The feature that stands out on this site is a glutamate on a target strand, which faces a lysine from the binder across a modelled salt bridge. Close by lie a second glutamate, a small greasy patch and a run of polar strand residues, so the surface asks for both charge and shape. The target is the amino acid-binding ACT domain-containing protein from Alteromonadaceae, and the binder is a nanobody. Everything here, structures and outcomes alike, is computed: the changes in binding are predictions, not measurements.

Target sequence: MTHTINLIAQSRPETMERVLRVVRHRGFALNAVEMKNCDQSNTVNIQLTVSGERPISNLEHQLKKLYDVTELELNSALSQSAVAMNA

Starting binder sequence: QVQLQESGGGLVQAGGSLRLSCTVSGRTSGYYYTGWFRQAAGKGREFVAAMLLDFGTTYHTDSVKGRFTISKDSAKNTMYLQMNSLKPEDTAVYYCAHLSSLSGKRDESRYTNWGQGTQVTVSS

Backbone model:
């Protein structure tokens, strides 16, 4: 099952490393990562594409606990289906 | 403060195409969506499409999937809604709007800044 996680964090040297360590520690495969710094707000915008059979809430919960993370949005892939979005 | 201006609406025959533009001005920070909503006469405003601007990720409502494409031109601070294979039920006032949050991209009430709207009329 594939998930997209969008998050906003404070831009610190260790921020991305901490995020990726959580993904690995929770046992999800990392399929893609994109990151964009925003110098004006001193934040970093991160988009993760991850896959795994474990409940995604475990990863979501742990990412939200990171001190630097201020917002997080979970979007699940088509396997959780557009039908659910329409219902 | 983000300000938005739509353009490109008009009258078009069914099966035709139209490209809407949304020019975005003002300083934004952080992660955000720009979305397209539409309102047919006598109905509520409904979600059409949105883009997560930093990554270009797009989302569409099912009734327009495959027919409408949202894109951007960052050099001009402009987002586009390319509408192909238009149907009479696509007739509405189209609005672009800004959401300065990661949650609620499909939820009209979460968007804080709105354009004035542009009329699209699709004749049968």
């Amino acid at each position: 099952m594939t998930h997209t996680i969008n998050l906003i964090a404070q831009s610190r040297p260790e921020t991305m490393e901490r995020v990726l360590r959580v993904v690995r520690h929770r046992g999800f495969a990392l399929n893609a990562v994109e990151m964009k710094n925003c110098d004006q707000s001193n934040t970093v915008n991160i988009q993760l594409t991850v896959s795994g059979e474990r409940p995604i809430s475990n990863l979501e919960h742990q990412l939200k606990k990171l001190y630097d993370v201020t917002e997080l949005e979970l979007n699940s892939a088509l396997s959780q289906s557009a039908v659910a979005m329409n219902a | 403060q983000v300000q938005l201006q739509e353009s490109g609406g008009g009258l078009v025959q069914a099966g035709g195409s139209l490209r809407l533009s949304c020019t975005v001005s003002g300083r934004t920070s952080g992660y955000y969506y720009t979305g397209w909503f539409r309102q047919a006469a006598g109905k509520g405003r409904e979600f059409v499409a949105a883009m997560l601007l930093d990554f270009g990720t797009t989302y569409h409502t099912d009734s327009v999937k495959g027919r409408f494409t949202i894109s951007k031109d960052s050099a001009k601070n402009t987002m586009y809604l390319q509408m192909n294979s238009l149907k009479p039920e696509d007739t509405a006032v189209y609005y672009c709007a800004h959401l300065s949050s990661l949650s609620g991209k499909r939820d009209e009430s979460r968007y804080t800044n709105w354009g004035q709207g542009t009329q699209v009329t699709v004749s049968s």

Residues are numbered sequentially along each chain, not by an antibody scheme. The standout glutamate is target E73, paired with binder K105 in CDR3. Beside it, binder L102 packs against target N6, L7, I8 and E71, and S101 hydrogen-bonds to E71. From CDR2, F55 covers target E34, M35, K36, N45, I46 and Q47, while D54 and T57 hydrogen-bond to N45 and Q47. CDR1 adds Y31, over N6 to I8 and N45, and Y33, which hydrogen-bonds to E73. Each round below changes the parent, meaning the favored design at that point.

Round 1: F55V

The change is F55V, in CDR2. In the parent, the F55 ring packs across target E34, M35, K36, N45, I46 and Q47, the broadest contact any single binder residue makes. F55V is predicted to render the binder far less potent at binding the target than the parent, so F55 stays. The model offers no dependable placement for V55. A likely reason is size: valine is nonpolar too, but too small to cover the same surface.

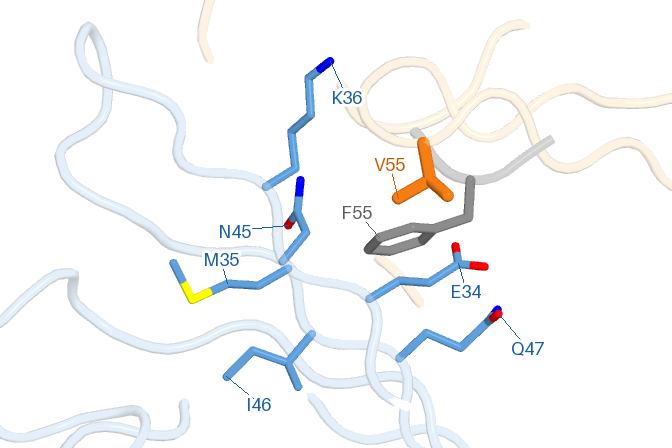
Close-up of F55V, with the old side chain in gray, the new one in orange and target residues E34, M35, K36, N45, I46 and Q47 in blue. Here and below, any dashes link polar atoms that lie close in one sampled model; the text goes by what most predictions agree on, which may be fewer bonds.

Round 2: L102Y

The change is L102Y, in CDR3. L102 packs on target N6, L7, I8 and E71, and its backbone hydrogen-bonds to E71. The L102Y form of the binder is predicted to grip the target less tightly than the parent, and L102 is kept. Where Y102 would sit is left uncertain. Tyrosine is bulkier than leucine and carries a polar hydroxyl, which probably suits the patch around L7 and I8 less well.

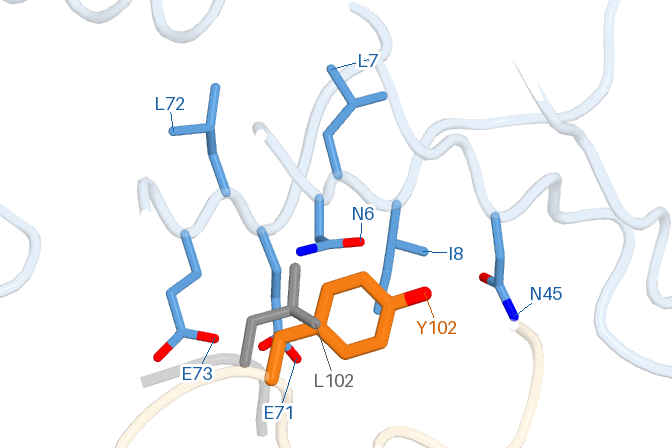
Close-up of L102Y beside target residues N6, L7, I8, N45, E71, L72 and E73.

Round 3: L102I

The same position is changed again, now to isoleucine: L102I. The leucine being replaced has the contacts described in round 2. Following L102I, binding to the target is predicted to be enhanced, and the change is carried forward. I102 keeps the packing on N6, L7, I8 and E71 and the backbone hydrogen bond to E71, and it adds contact with L72. The binder also shifts on the target. The extra nonpolar contact may account for the gain, since the two side chains are equal in size and differ only in where they branch.

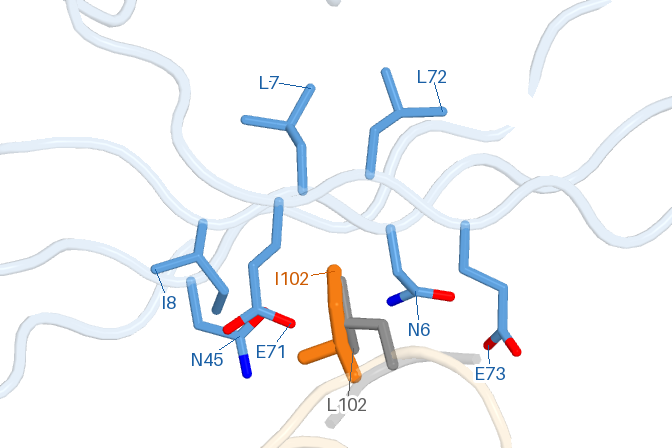
Close-up of L102I beside target residues N6, L7, I8, N45, E71, L72 and E73.

Round 4: I102T

The change is I102T. In the new parent, I102 packs on target N6, L7, I8, E71 and L72, with its backbone hydrogen-bonded to E71. The I102T variant's affinity for the target is estimated to be far lower than that of the parent, so I102 remains. No reliable pose emerges for T102. Threonine is smaller than isoleucine and brings a polar hydroxyl to a largely nonpolar contact, which is the probable cost.

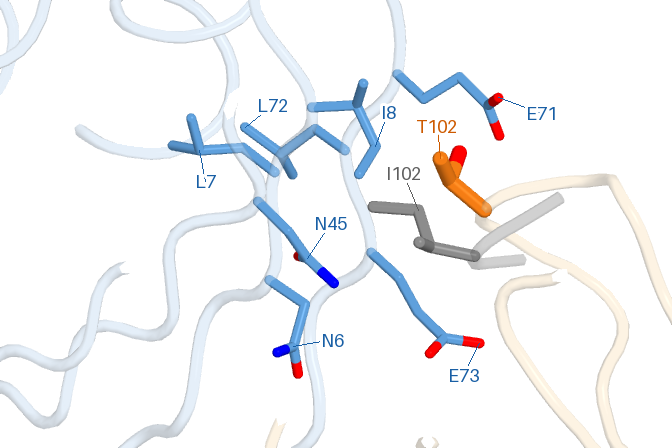
Close-up of I102T, laid onto the earlier design's pose, with target residues N6, L7, I8, N45, E71, L72 and E73.

Round 5: F55Y

The change is F55Y, which keeps the aromatic ring and adds a hydroxyl. F55 still covers target E34, M35, K36, N45, I46 and Q47 in the parent. Incorporating F55Y is expected to reduce affinity sharply, and F55 stays. The position of Y55 cannot be modelled with confidence. Since the ring itself is preserved, the added polar group is the likeliest culprit.

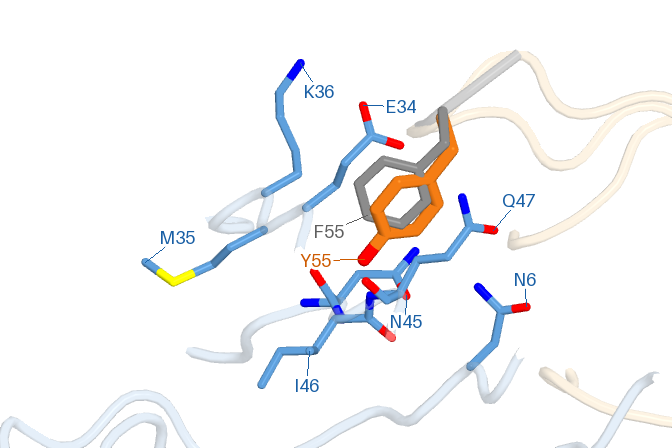
Close-up of F55Y, laid onto the earlier design's pose, with target residues N6, E34, M35, K36, N45, I46 and Q47.

Round 6: S101N and I102F

Two neighboring CDR3 residues change together: S101N and I102F. S101 hydrogen-bonds to target E71, and I102 packs on N6, L7, I8, E71 and L72 while its backbone also bonds to E71. The pair is predicted to render the binder far less potent at binding the target than the parent, and neither change is kept. Neither new side chain is placed with confidence. Both are larger than what they replace, so crowding is plausible, but the round cannot say which one does the harm.

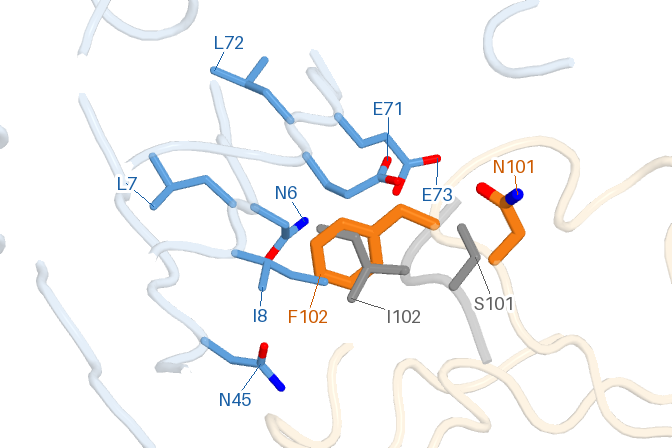
Close-up of S101N and I102F beside target residues N6, L7, I8, N45, E71, L72 and E73.

Round 7: D54T and S101D

The changes are D54T in CDR2 and S101D in CDR3. In the parent, D54 packs on target K36 and hydrogen-bonds to N45, while S101 hydrogen-bonds to E71. The doubly changed binder is predicted to grip the target much less tightly than the parent, which is retained unchanged. The model settles on no trustworthy position for T54 or D101. Charge offers a likely explanation: one change removes a negative charge near K36, and the other places one near E71. Their separate shares are unknown.

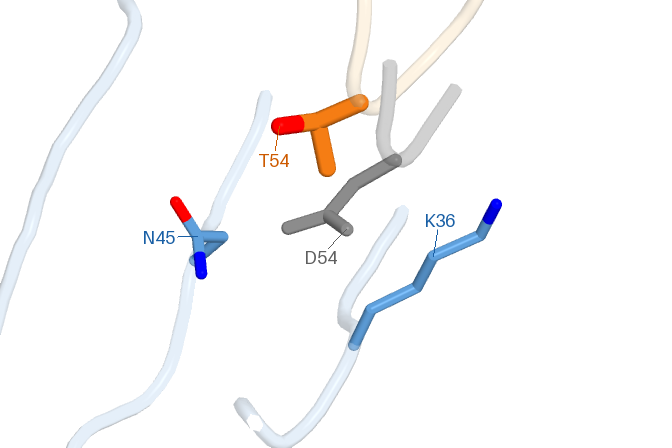
Close-up of D54T beside target residues K36 and N45.

Round 8: Y33H and L52E

The changes are Y33H in CDR1 and L52E in CDR2. Y33 hydrogen-bonds to target E73; L52 makes only slight contact with N6, N45 and Q47. Following this pair of changes, binding to the target is predicted to be reduced, and both are dropped. H33 holds no lasting contact with the target, E52 hydrogen-bonds to N45, and the binder shifts. The lost bond to E73 may outweigh the one gained at N45, though the two changes were not separated.

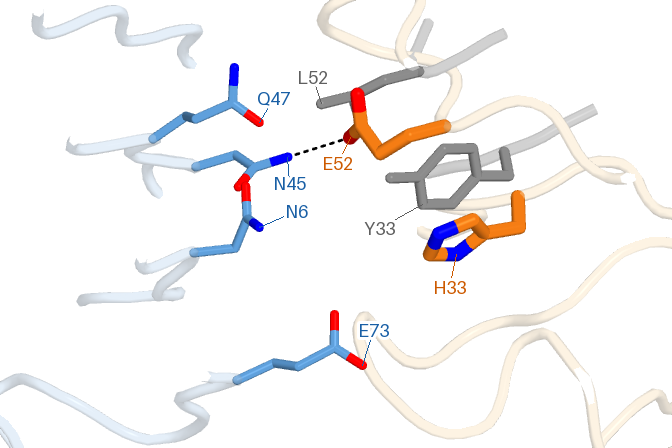
Close-up of Y33H and L52E beside target residues N6, N45, Q47 and E73.

Round 9: D54P and S101H

The changes are D54P and S101H. As before, D54 touches target K36 and hydrogen-bonds to N45, and S101 hydrogen-bonds to E71. The affinity of this variant for the target is estimated to be far lower than that of the parent, and both original residues stay. P54 still packs on K36 but loses the bond to N45, and H101 only grazes E71. The binder shifts: Y31 gains packing on N6, I8 and N45, while Y32 loses I8 and the backbone of I102 loses its bond to E71. The lost hydrogen bonds are a reasonable explanation, without singling out either change.

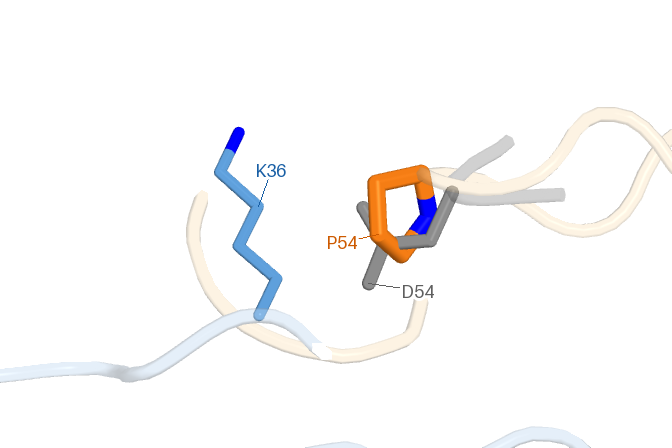
Close-up of D54P beside target residue K36, with the old binder laid onto the new pose.

Round 10: L52S

The change is L52S, in CDR2. L52 has only light contact with target N6, N45 and Q47. Incorporating L52S is expected to boost affinity, and the change is carried forward. S52 makes no steady contact with the target. Elsewhere, Y32 gains packing on N45, and Y33 loses its hydrogen bond to E73. Serine may simply suit these polar neighbors better than leucine does, but the contacts themselves do not clearly explain the gain.

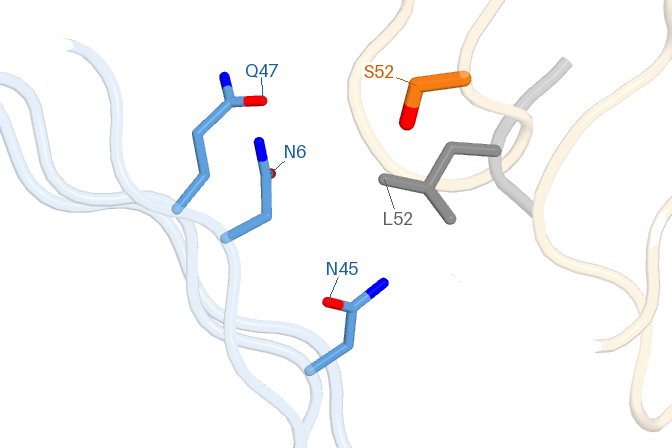
Close-up of L52S beside target residues N6, N45 and Q47.

Round 11: Y32F

The change is Y32F, in CDR1, which removes one hydroxyl. Y32 packs on target I8 and N45. Y32F is predicted to render the binder far less potent at binding the target than the parent, so Y32 is kept. F32 still packs on I8 and N45, although the binder shifts. Y33 regains a hydrogen bond to E73 and I102 touches E73, while S29 loses a hydrogen bond to Q40. These contacts do not account for so large a loss; the missing hydroxyl may matter in a way they do not show.

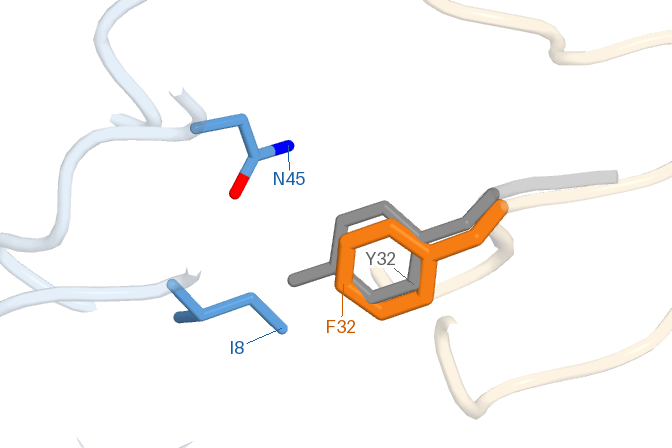
Close-up of Y32F beside target residues I8 and N45.

Round 12: T57D

The change is T57D, in CDR2. T57 hydrogen-bonds to target Q47. The T57D form of the binder is predicted to grip the target much less tightly than the parent, and T57 stays. D57 has no confidently modelled position. The obvious difference is a negative charge where a neutral side chain served, and that is the likely problem.

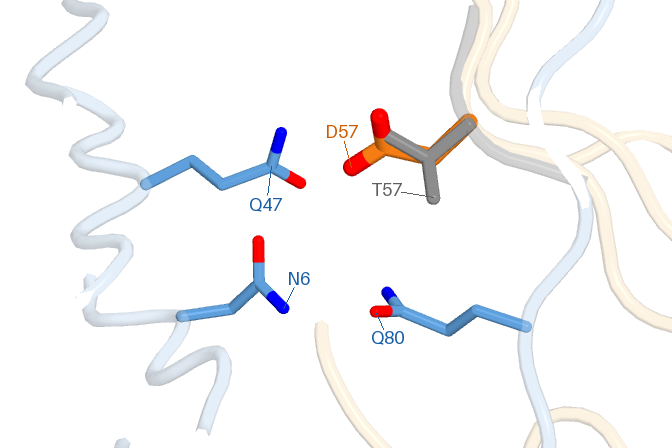
Close-up of T57D, laid onto the earlier design's pose, with target residues N6, Q47 and Q80.

Round 13: S103R and T112V

Two CDR3 changes come together: S103R and T112V. S103 packs on target E73, while T112 has no steady contact with the target. Following the two changes, binding to the target is predicted to be enhanced, and both are carried forward. R103 keeps the packing on E73 and its side chain hydrogen-bonds to the backbone of L72, though it also lies near K64, which has the same charge. V112, like T112, makes no steady contact. The new contacts point to the arginine, whose positive charge suits E73, but the contribution of T112V is untested.

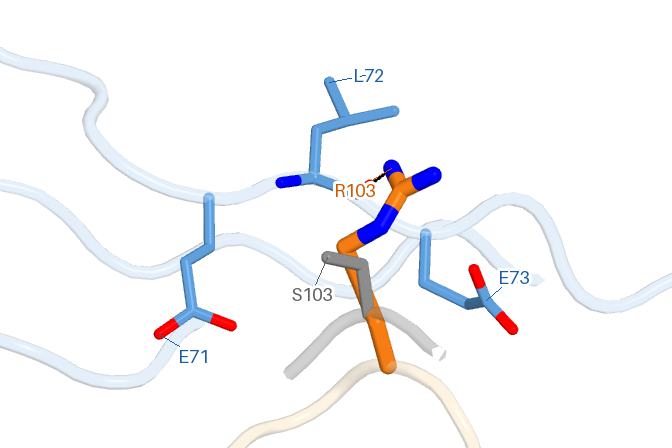
Close-up of S103R beside target residues E71, L72 and E73.

Round 14: R103M and K105F

The changes are R103M and K105F, both in CDR3. R103 packs on target E73 and hydrogen-bonds to the backbone of L72; K105 forms a salt bridge with E73 and a hydrogen bond to N75. The affinity of the double variant for the target is estimated to be far lower than that of the parent, so R103 and K105 remain. Neither M103 nor F105 can be placed reliably. Together the changes strip two positive charges from beside an acidic residue, a likely cause that cannot be divided between them.

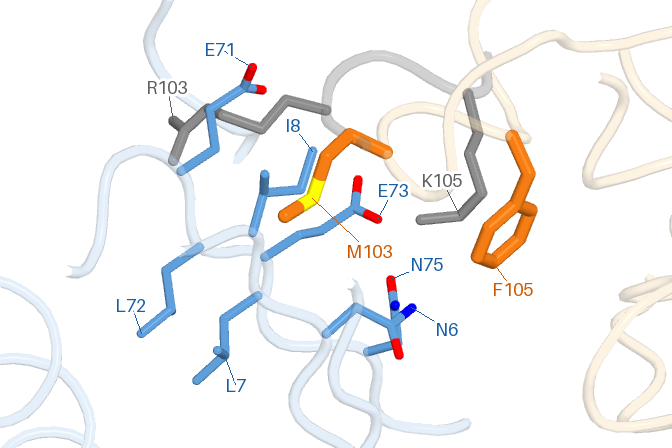
Close-up of R103M and K105F beside target residues N6, L7, I8, E71, L72, E73 and N75.

Round 15: F55H

The change is F55H. F55 retains its broad packing on target E34, M35, K36, N45, I46 and Q47. Incorporating F55H is expected to reduce affinity strongly, and F55 is kept. H55 lacks a confident pose. Histidine is aromatic but smaller and more polar than phenylalanine, which probably makes it a poor replacement here.

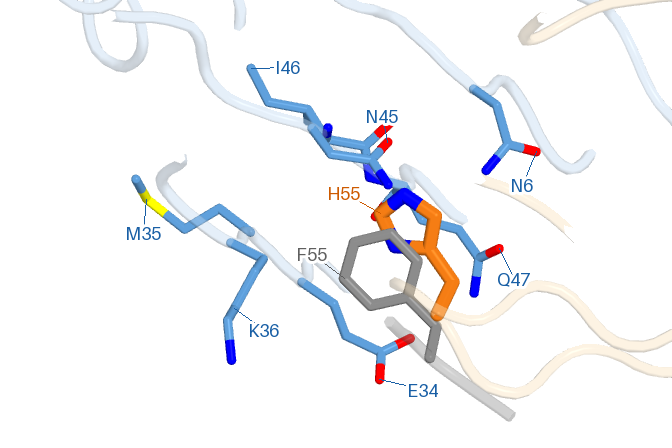
Close-up of F55H, laid onto the earlier design's pose, with target residues N6, E34, M35, K36, N45, I46 and Q47.

Round 16: I102N

The change is I102N. I102 packs on target N6, L7, I8, E71 and L72, and its backbone hydrogen-bonds to E71. I102N is predicted to render the binder far less potent at binding the target than the parent, and I102 stays. The model does not fix N102 in a clear position. Putting a polar amide in place of a nonpolar side chain is the probable fault.

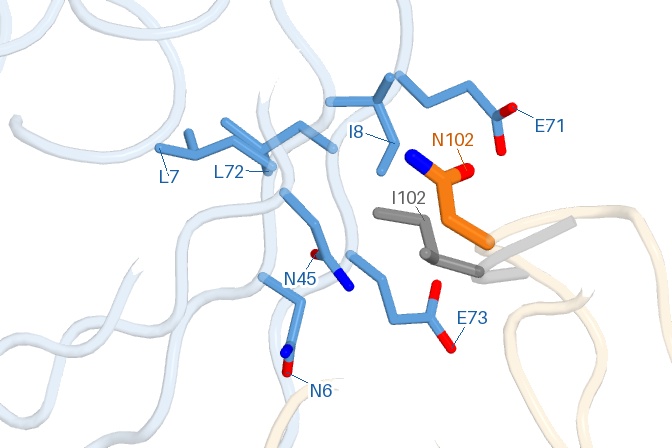
Close-up of I102N, laid onto the earlier design's pose, with target residues N6, L7, I8, N45, E71, L72 and E73.

What the target wants from a binder

The overall best design is the parent that stands after round 13, carrying L52S, L102I, S103R and T112V. Its binding is predicted to be far better than that of the starting design, with moderate confidence in the modelled interface.

Final binder sequence: QVQLQESGGGLVQAGGSLRLSCTVSGRTSGYYYTGWFRQAAGKGREFVAAMSLDFGTTYHTDSVKGRFTISKDSAKNTMYLQMNSLKPEDTAVYYCAHLSSIRGKRDESRYVNWGQGTQVTVSS

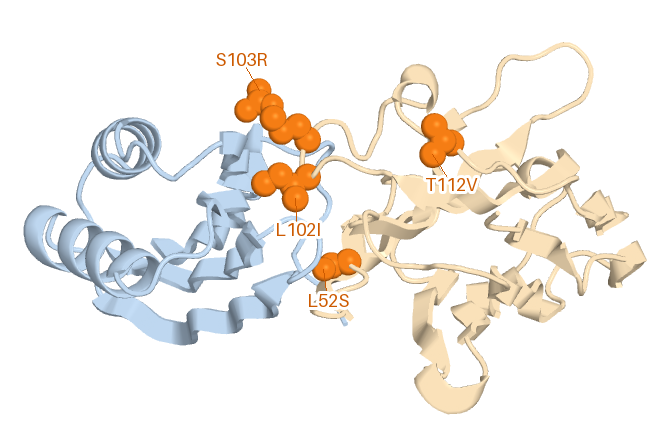
The whole final complex, with the target in pale blue, the binder in pale orange and the side chains that differ from the start as orange spheres.

The predictions favor two nonpolar anchors. Position 55 wants phenylalanine over target E34 to K36 and N45 to Q47; valine, tyrosine and histidine all fare far worse, so size and a nonpolar ring both seem to matter. Position 102 wants a branched aliphatic side chain against N6, L7, I8, E71 and L72, with isoleucine ahead of leucine. Threonine, asparagine and tyrosine are disfavored there, and phenylalanine failed only in company with S101N.

Around these anchors, charge should complement the target. Positive side chains at 103 and 105 suit E73, though their removal was tested only as a pair, and the arginine arrived together with T112V. Aspartate at 54, near K36 and N45, and serine at 101, beside E71, look worth keeping, but their replacements were always combined with other changes. At 57, a neutral threonine facing Q47 is favored over aspartate.

Tyrosine at 32 is favored over phenylalanine for reasons the contacts leave open. Position 52 does not need a large nonpolar side chain: serine is favored over leucine, while glutamate was tried only with Y33H and that pair did worse. In short, the predictions favor keeping the two nonpolar anchors intact, placing positive charge by E73, and avoiding polar substitutions at 55 and 102 or a negative charge at 57.